Nanobody design against Alicyclobacillus multiubiquitin

Target, Alicyclobacillus multiubiquitin (possibly a single domain): MADHDQSHHDHDGNIFIDKKRYPIEKDAMTGSELKSLAGIPQDYELWLEVHSGEDDKIENTQSIELKSGMKFFSVPPVINPGSGR

Starting nanobody, numbered sequentially like the target: EVQLVESGGGLVQAGGSLRLSCAASGFTFSENDMTWYRQAPGKEREWVAAISSGGTTYYADSVKGRFTISRDNSKNTVYLQMNSLKPEDTAVYYCNVDVQTDDGEIDDYWGQGTQVTVSS

Co-folded model of the target and the binder:
């Protein structure tokens, strides 16, 4: 039964998506699930900030283990790359 | 005003130990998760360890089993006990917190860092 397989108390931190706090309630979530949690459209890019370097892009089907202090940000799709204005 | 001040760094031989401290002020320490990062020269800043407000701990694979993060809410301080140190652990270590400020946004704050140098 689930109470014999009770997971650890590792669900006690927070992640941050677009500068808003979200309690960790699962060991892992997909990019699609993270977007849904934060109200981000599915066609936006989602990125995990690794700081001072290239950030990790998170695909909709990619599962990522959640750890406290993870910082995600969204990027709208770009369709006019030469706009420059 | 949020302030984080790291201390406890230094020069240590491989296999040795150091304990880092981060003294925090300007926010409700007991309600916030705390994180350690590090940055070696010429490398990206790397997430190292975190501790939730409730005391749950998280570690990067590279330090698991050697480093222990802890907190003392009565002293507004987070610690990083670093054992079995390797030359690869040489870096500036930074304390980090993400807090909701008066304007309602979540902003991240960083200390000045403390240098850890592990010699062979």
């Amino acid at each position: 039964m689930a109470d014999h397989d009770q997971s650890h108390h590792d669900h006690d931190g927070n992640i941050f998506i677009d500068k808003k706090r979200y309690p960790i309630e699962k060991d892992a979530m997909t990019g699609s699930e993270l977007k849904s949690l934060a109200g981000i459209p599915q066609d936006y890019e989602l990125w995990l900030e690794v700081h001072s370097g290239e950030d990790d892009k998170i695909e909709n089907t990619q599962s990522i283990e959640l750890k406290s202090g993870m910082k995600f940000f969204s990027v709208p799709p770009v369709i006019n790359p030469g706009s420059g204005r | 005003e949020v302030q984080l001040v790291e201390s406890g760094g230094g020069l240590v031989q491989a296999g040795g130990s150091l304990r880092l401290s981060c003294a925090a002020s300007g926010f409700t320490f007991s309600e916030n998760d705390m994180t350690w990062y590090r940055q070696a020269p010429g490398k990206e800043r790397e997430w190292v360890a975190a501790i939730s407000s409730g005391g749950t701990t998280y570690y990067a694979d590279s330090v698991k089993g050697r480093f222990t993060i802890s907190r003392d809410n009565s002293k507004n301080t987070v610690y990083l006990q670093m054992n079995s140190l390797k030359p690869e652990d040489t870096a500036v270590y930074y304390c980090n917190v993400d807090v909701q400020t008066d304007d309602g946004e979540i902003d991240d704050y960083w200390g000045q860092g403390t240098q850890v140098t592990v010699s062979s």

All structures here were computer models, and the effects on binding were predicted from them rather than measured.

The first mutant changed aspartate 33 to tyrosine in CDR1, and predicted affinity fell sharply. Asp33 had hydrogen-bonded to the target's Ser68 and to both the side chain and backbone of Asn14. The mutant could not be placed reliably, perhaps because a bulky ring could not reproduce that compact polar network. The starting design remained the baseline.

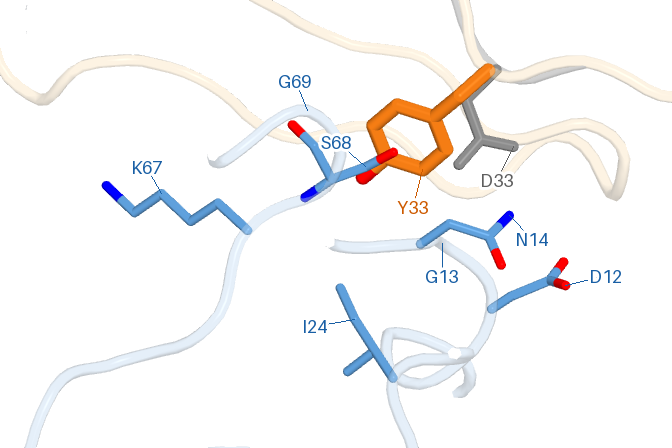
Aspartate 33 to tyrosine, overlaid on the baseline pose, with the old side chain gray, the new one orange and target residues including Asn14 and Ser68 blue. Dashes in these pictures mark polar contacts in a single prediction; the description keeps to bonds found in a majority of the models.

Changing aspartate 33 to asparagine, with alanine 50 to serine in CDR2, was predicted to make binding much worse. Both original residues had touched the target's Ser68, and no dependable pose emerged. Losing the carboxylate or adding a hydroxyl to a packing contact could each have been responsible.

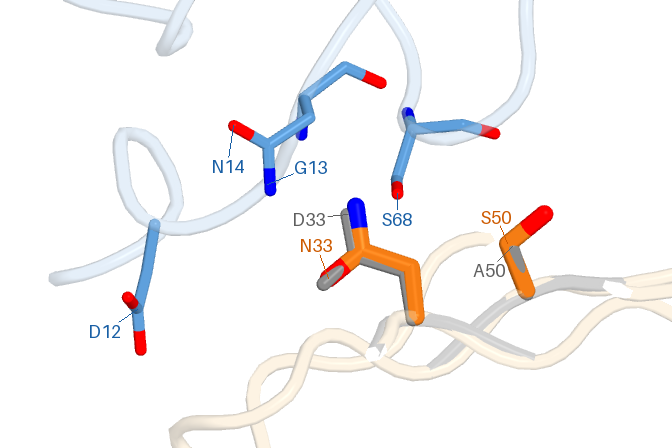
Aspartate 33 to asparagine and alanine 50 to serine, overlaid on the baseline pose near target Asn14 and Ser68.

Serine 52 to arginine in CDR2, with aspartate 108 to serine in CDR3, underperformed badly in silico. Ser52 had hydrogen-bonded to the target's Asp12, while Asp108 had rested against its Lys71. The pose became uncertain. Arginine may have been too long despite its complementary charge, though the edits were not separated.

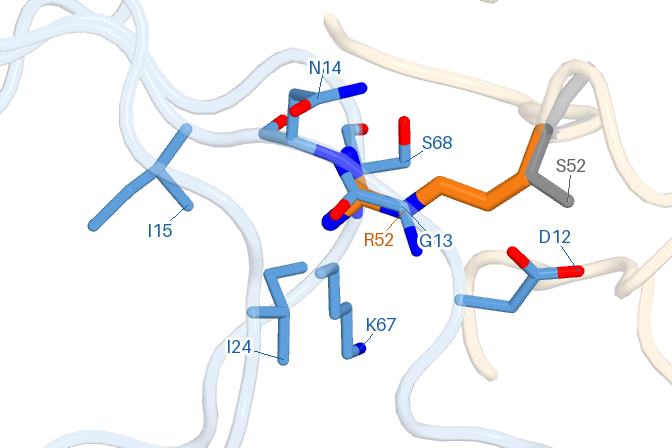
Serine 52 to arginine, overlaid on the baseline pose near target Asp12 and Gly13.

With threonine 28 to isoleucine in CDR1 and isoleucine 106 to valine in CDR3, the modelled interface improved, and this mutant became the baseline. Position 28 had no stable contact before or after. Val106 kept the packing on the target's Phe16 and Lys19 and the backbone pairing with Lys19, but left Lys20 and Arg21. The binder's Tyr37 gained a hydrogen bond to the target's Gly69 backbone, while binder Thr56 lost one to the target's His9 backbone. These contacts did not clearly explain the gain.

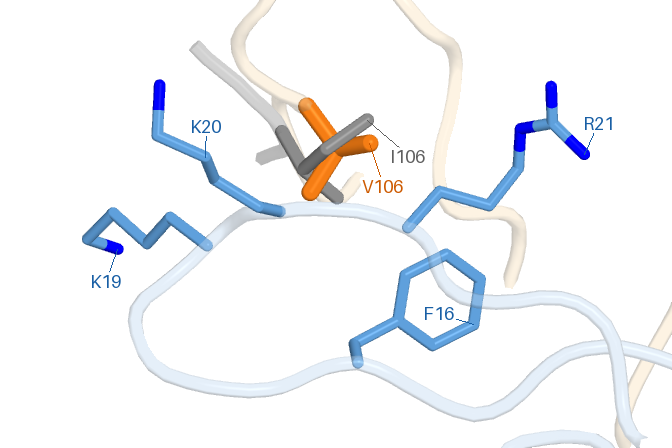
Isoleucine 106 to valine beside target Phe16, Lys19, Lys20 and Arg21.

The predicted effect of serine 52 to tyrosine and tyrosine 59 to serine, both in CDR2, was strongly negative. Ser52 had lain against the target's Asp12, and Tyr59 had bonded through its backbone to the target's Lys67. No reliable pose was found. Serine could in principle make the same backbone bond, so crowding at 52 was a plausible but unproven cause.

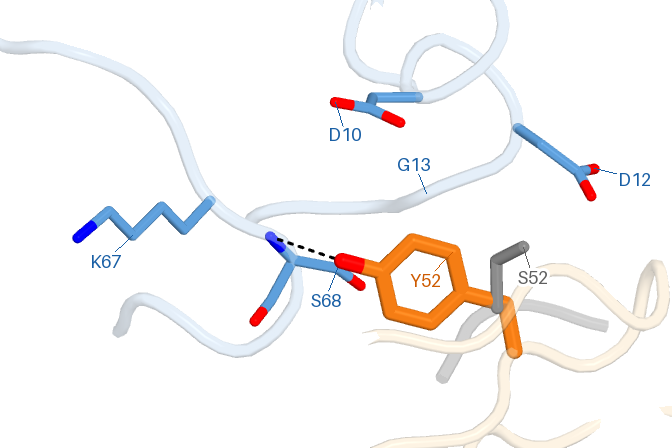
Serine 52 to tyrosine near target Asp12 and Gly13.

Glutamate 105 to phenylalanine in CDR3 raised predicted affinity and was carried forward. The glutamate had only grazed the target's Lys19 and Lys20, whereas the ring packed on both. Lysine's long hydrocarbon stem probably offered more to an aromatic face than its charge had offered to a loosely placed acid.

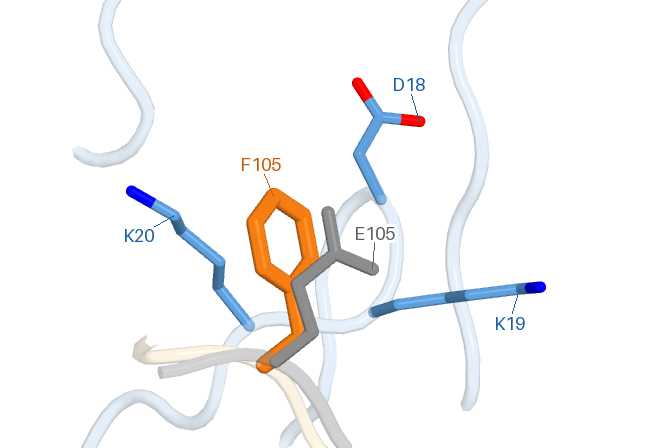
Glutamate 105 to phenylalanine beside target Lys19 and Lys20.

A mutant combining threonine 56 to arginine in CDR2 with glutamine 100 to aspartate in CDR3 outperformed the baseline in silico and replaced it. Position 56 traded a hydrogen bond to the target's Asp12 for packing against it. At 100, a hydrogen bond to the target's Arg21 became a salt bridge. The binder's Asp33, Tyr58 and Val106 also gained contacts, with the target's Gly13, Asp12 backbone and Arg21 respectively. Better charge matching may have helped, but neither edit was tried alone.

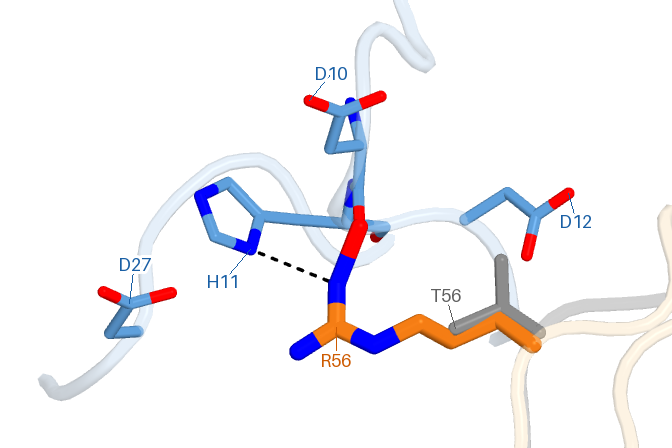
Threonine 56 to arginine near target Asp10, His11 and Asp12.

Predicted affinity fell with serine 52 to aspartate and arginine 56 to glycine. Asp52 gained a hydrogen bond to the target's Gly13 backbone but brought a negative charge close to its Asp12. Gly56 lost the packing on that residue, and the binder's Tyr58 lost its bond to the Asp12 backbone. Repulsion and lost contact probably outweighed the new bond.

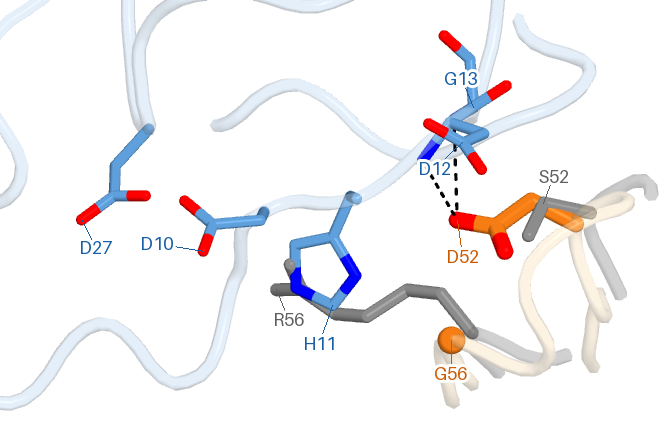
Serine 52 to aspartate and arginine 56 to glycine near target Asp12 and Gly13.

Asparagine 32 to glutamine in CDR1 left predicted binding essentially unchanged and was not kept. The longer amide hydrogen-bonded to the target's Arg21, which Asn32 only brushed in this baseline. The bond may have added little because the binder's Asp100 already engaged that arginine.

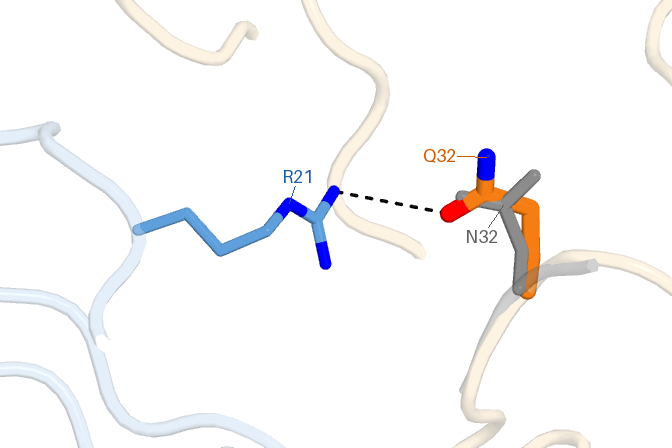
Asparagine 32 to glutamine beside target Arg21.

The modelled interface deteriorated severely with aspartate 98 to histidine and aspartate 100 to arginine in CDR3. Asp98 had packed on the target's Phe16, bonded through its backbone to Arg21 and formed a salt bridge with Lys71; Asp100 had paired with the target's Arg21. The mutant found no convincing pose, consistent with stripping acids from a loop facing basic residues and adding a positive charge.

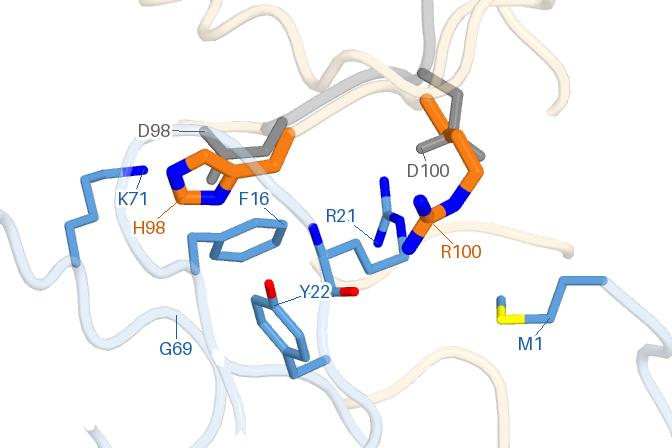
Aspartate 98 to histidine and aspartate 100 to arginine, overlaid on the baseline pose near target Phe16, Arg21 and Lys71.

Asparagine 96 to tyrosine with aspartate 98 to phenylalanine, also in CDR3, was predicted to bind far worse. The original residues had held the target's Lys71 by a hydrogen bond and a salt bridge. No trustworthy pose remained, suggesting that large rings could not stand in for small polar partners of the lysine's charged tip.

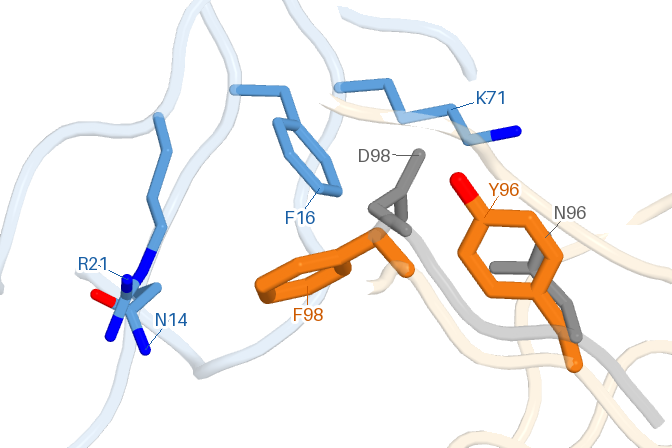
Asparagine 96 to tyrosine and aspartate 98 to phenylalanine near target Phe16 and Lys71.

Aspartate 33 to tryptophan caused a steep drop in predicted affinity. In this baseline, Asp33 packed on the target's Gly13 as well as bonding to Asn14 and Ser68. As with tyrosine, the binder's placement became unreliable, probably because the ring suited neither the space nor the hydrogen bonds.

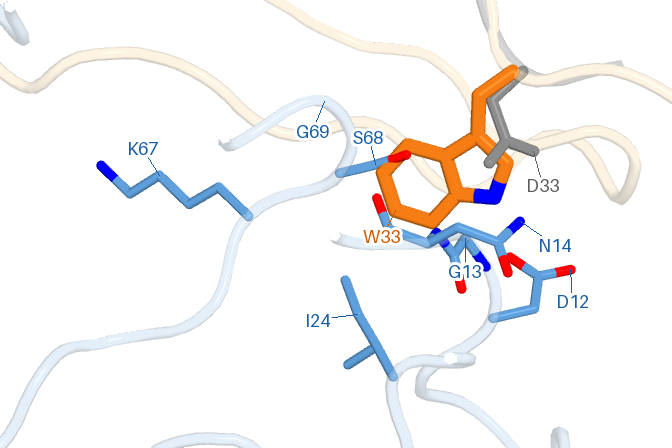
Aspartate 33 to tryptophan, overlaid on the baseline pose near target Gly13, Asn14 and Ser68.

The predicted effect of glycine 55 to valine in CDR2 was about neutral, so the baseline stood. Glycine had made no lasting contact, and valine only skimmed the target's Asp12. The position seemed too peripheral for the added bulk to matter.

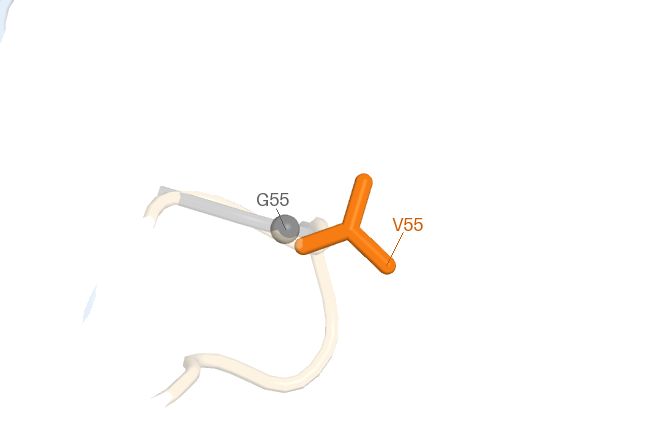
Glycine 55 to valine, with no target residue near enough to be drawn.

Asparagine 32 to phenylalanine with alanine 50 to leucine greatly underperformed in silico. Phe32 packed on the target's Arg21 and Leu50 still met its Ser68, but the binder shifted. Its Asp33 lost contact with the target's Gly13 and Asn14 backbone, and its Tyr37 lost the bond to the target's Gly69. Either larger side chain might have displaced these contacts.

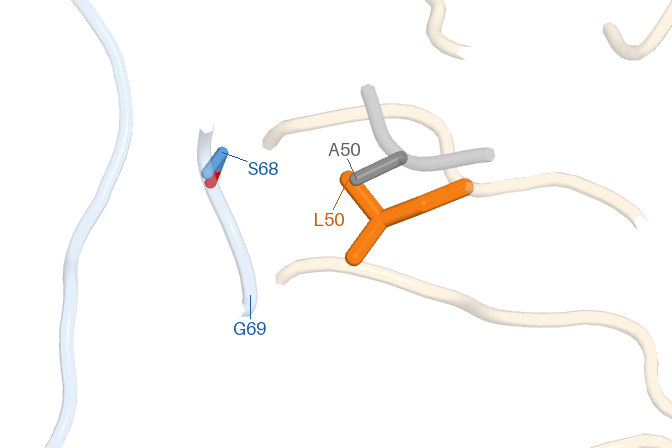
Alanine 50 to leucine beside target Ser68 and Gly69.

After tyrosine 58 to threonine in CDR2, the binder was predicted to bind much worse. Tyr58 had hydrogen-bonded to the target's Asp12 backbone while packing on Lys67 and Ser68. Threonine held none of these contacts, apparently being too short to span the two loops. The binder's Tyr59 and Trp110 also lost the target's Lys67 and Lys71 respectively, and a new bond from binder Asn32 to target Arg21 did not compensate.

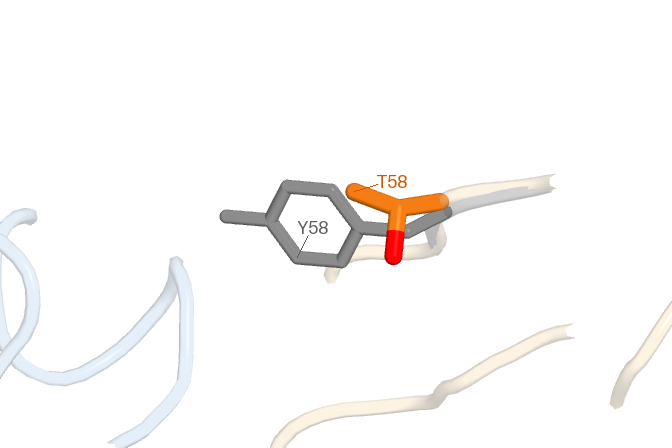
Tyrosine 58 to threonine, with the baseline binder overlaid on the new pose and no target residue near enough to be drawn.

Aspartate 33 to arginine had a strongly negative predicted effect. A long, positive side chain replaced the short acid bonded to the target's Asn14 and Ser68, and no credible pose resulted. Like the other replacements here, it suggested that the site depended on aspartate's small size and hydrogen-bond acceptors.

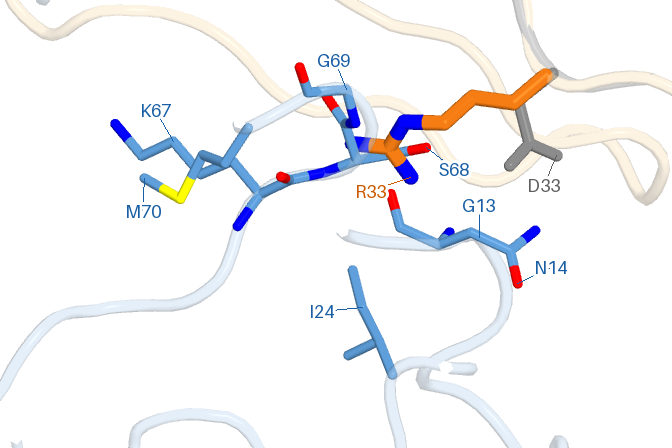
Aspartate 33 to arginine, overlaid on the baseline pose near target Asn14 and Ser68.

Serine 52 to glycine with glycine 54 to histidine in CDR2 made no appreciable difference to predicted affinity and was not adopted. Position 52 largely withdrew from the target's Asp12, while the previously unengaged position 54 packed on it. Binder residues 53 to 55 gained backbone hydrogen bonds to that aspartate, but the binder's Asp33 now lay near its like charge. Gains and losses may have cancelled.

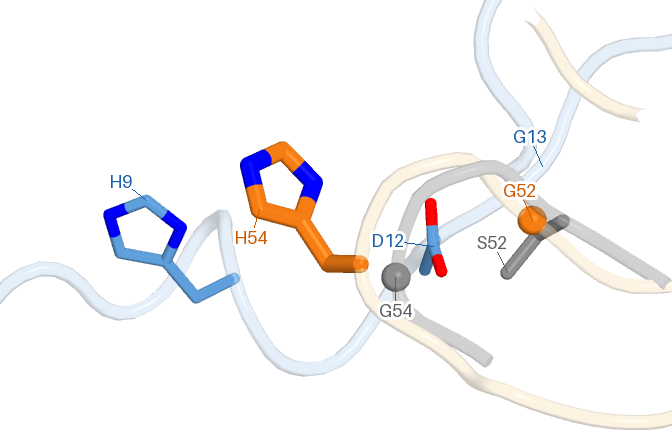
Serine 52 to glycine and glycine 54 to histidine near target His9, Asp12 and Gly13.

The best design carried threonine 28 to isoleucine, threonine 56 to arginine, glutamine 100 to aspartate, glutamate 105 to phenylalanine and isoleucine 106 to valine. It was predicted to bind far better than the start, with moderate confidence in the modelled interface.

Final sequence: EVQLVESGGGLVQAGGSLRLSCAASGFIFSENDMTWYRQAPGKEREWVAAISSGGRTYYADSVKGRFTISRDNSKNTVYLQMNSLKPEDTAVYYCNVDVDTDDGFVDDYWGQGTQVTVSS

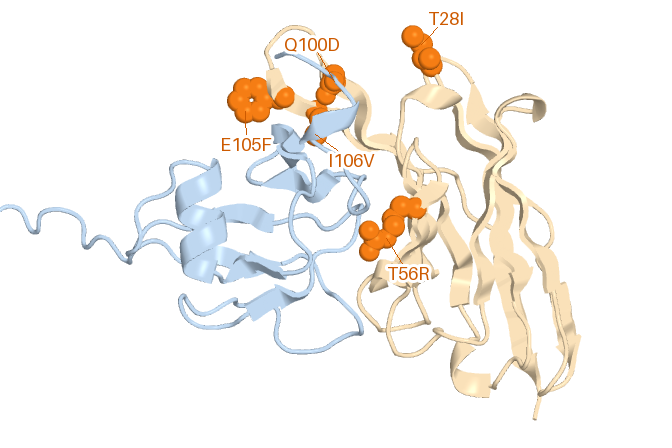
The final complex, with the target pale blue, the binder pale orange and side chains differing from the start as orange spheres.

Overall, the predictions favored a binder with aspartate at 33, bonded to the target's Asn14 and Ser68, and tyrosine at 58, spanning the target's Asp12 and Lys67 loops. In CDR3 they favored small polar or acidic residues, with Asn96 and Asp98 facing the target's Lys71 and Asp100 facing its Arg21. Hydrophobic side chains suited binder positions 105 and 106, against the target's Phe16, Lys19 and Lys20. Near the target's Asp12, they favored a small neutral residue at 52 and accommodated arginine at 56.

The changes to avoid were replacing the binder's Asp33, shortening Tyr58 and removing the CDR3 aspartates at 98 and 100. Bulk at 50, 52 or 96 and an acid at 52 also looked unfavorable. Only the evidence for positions 33, 58 and 105 came from single edits, so the other preferences were less certain.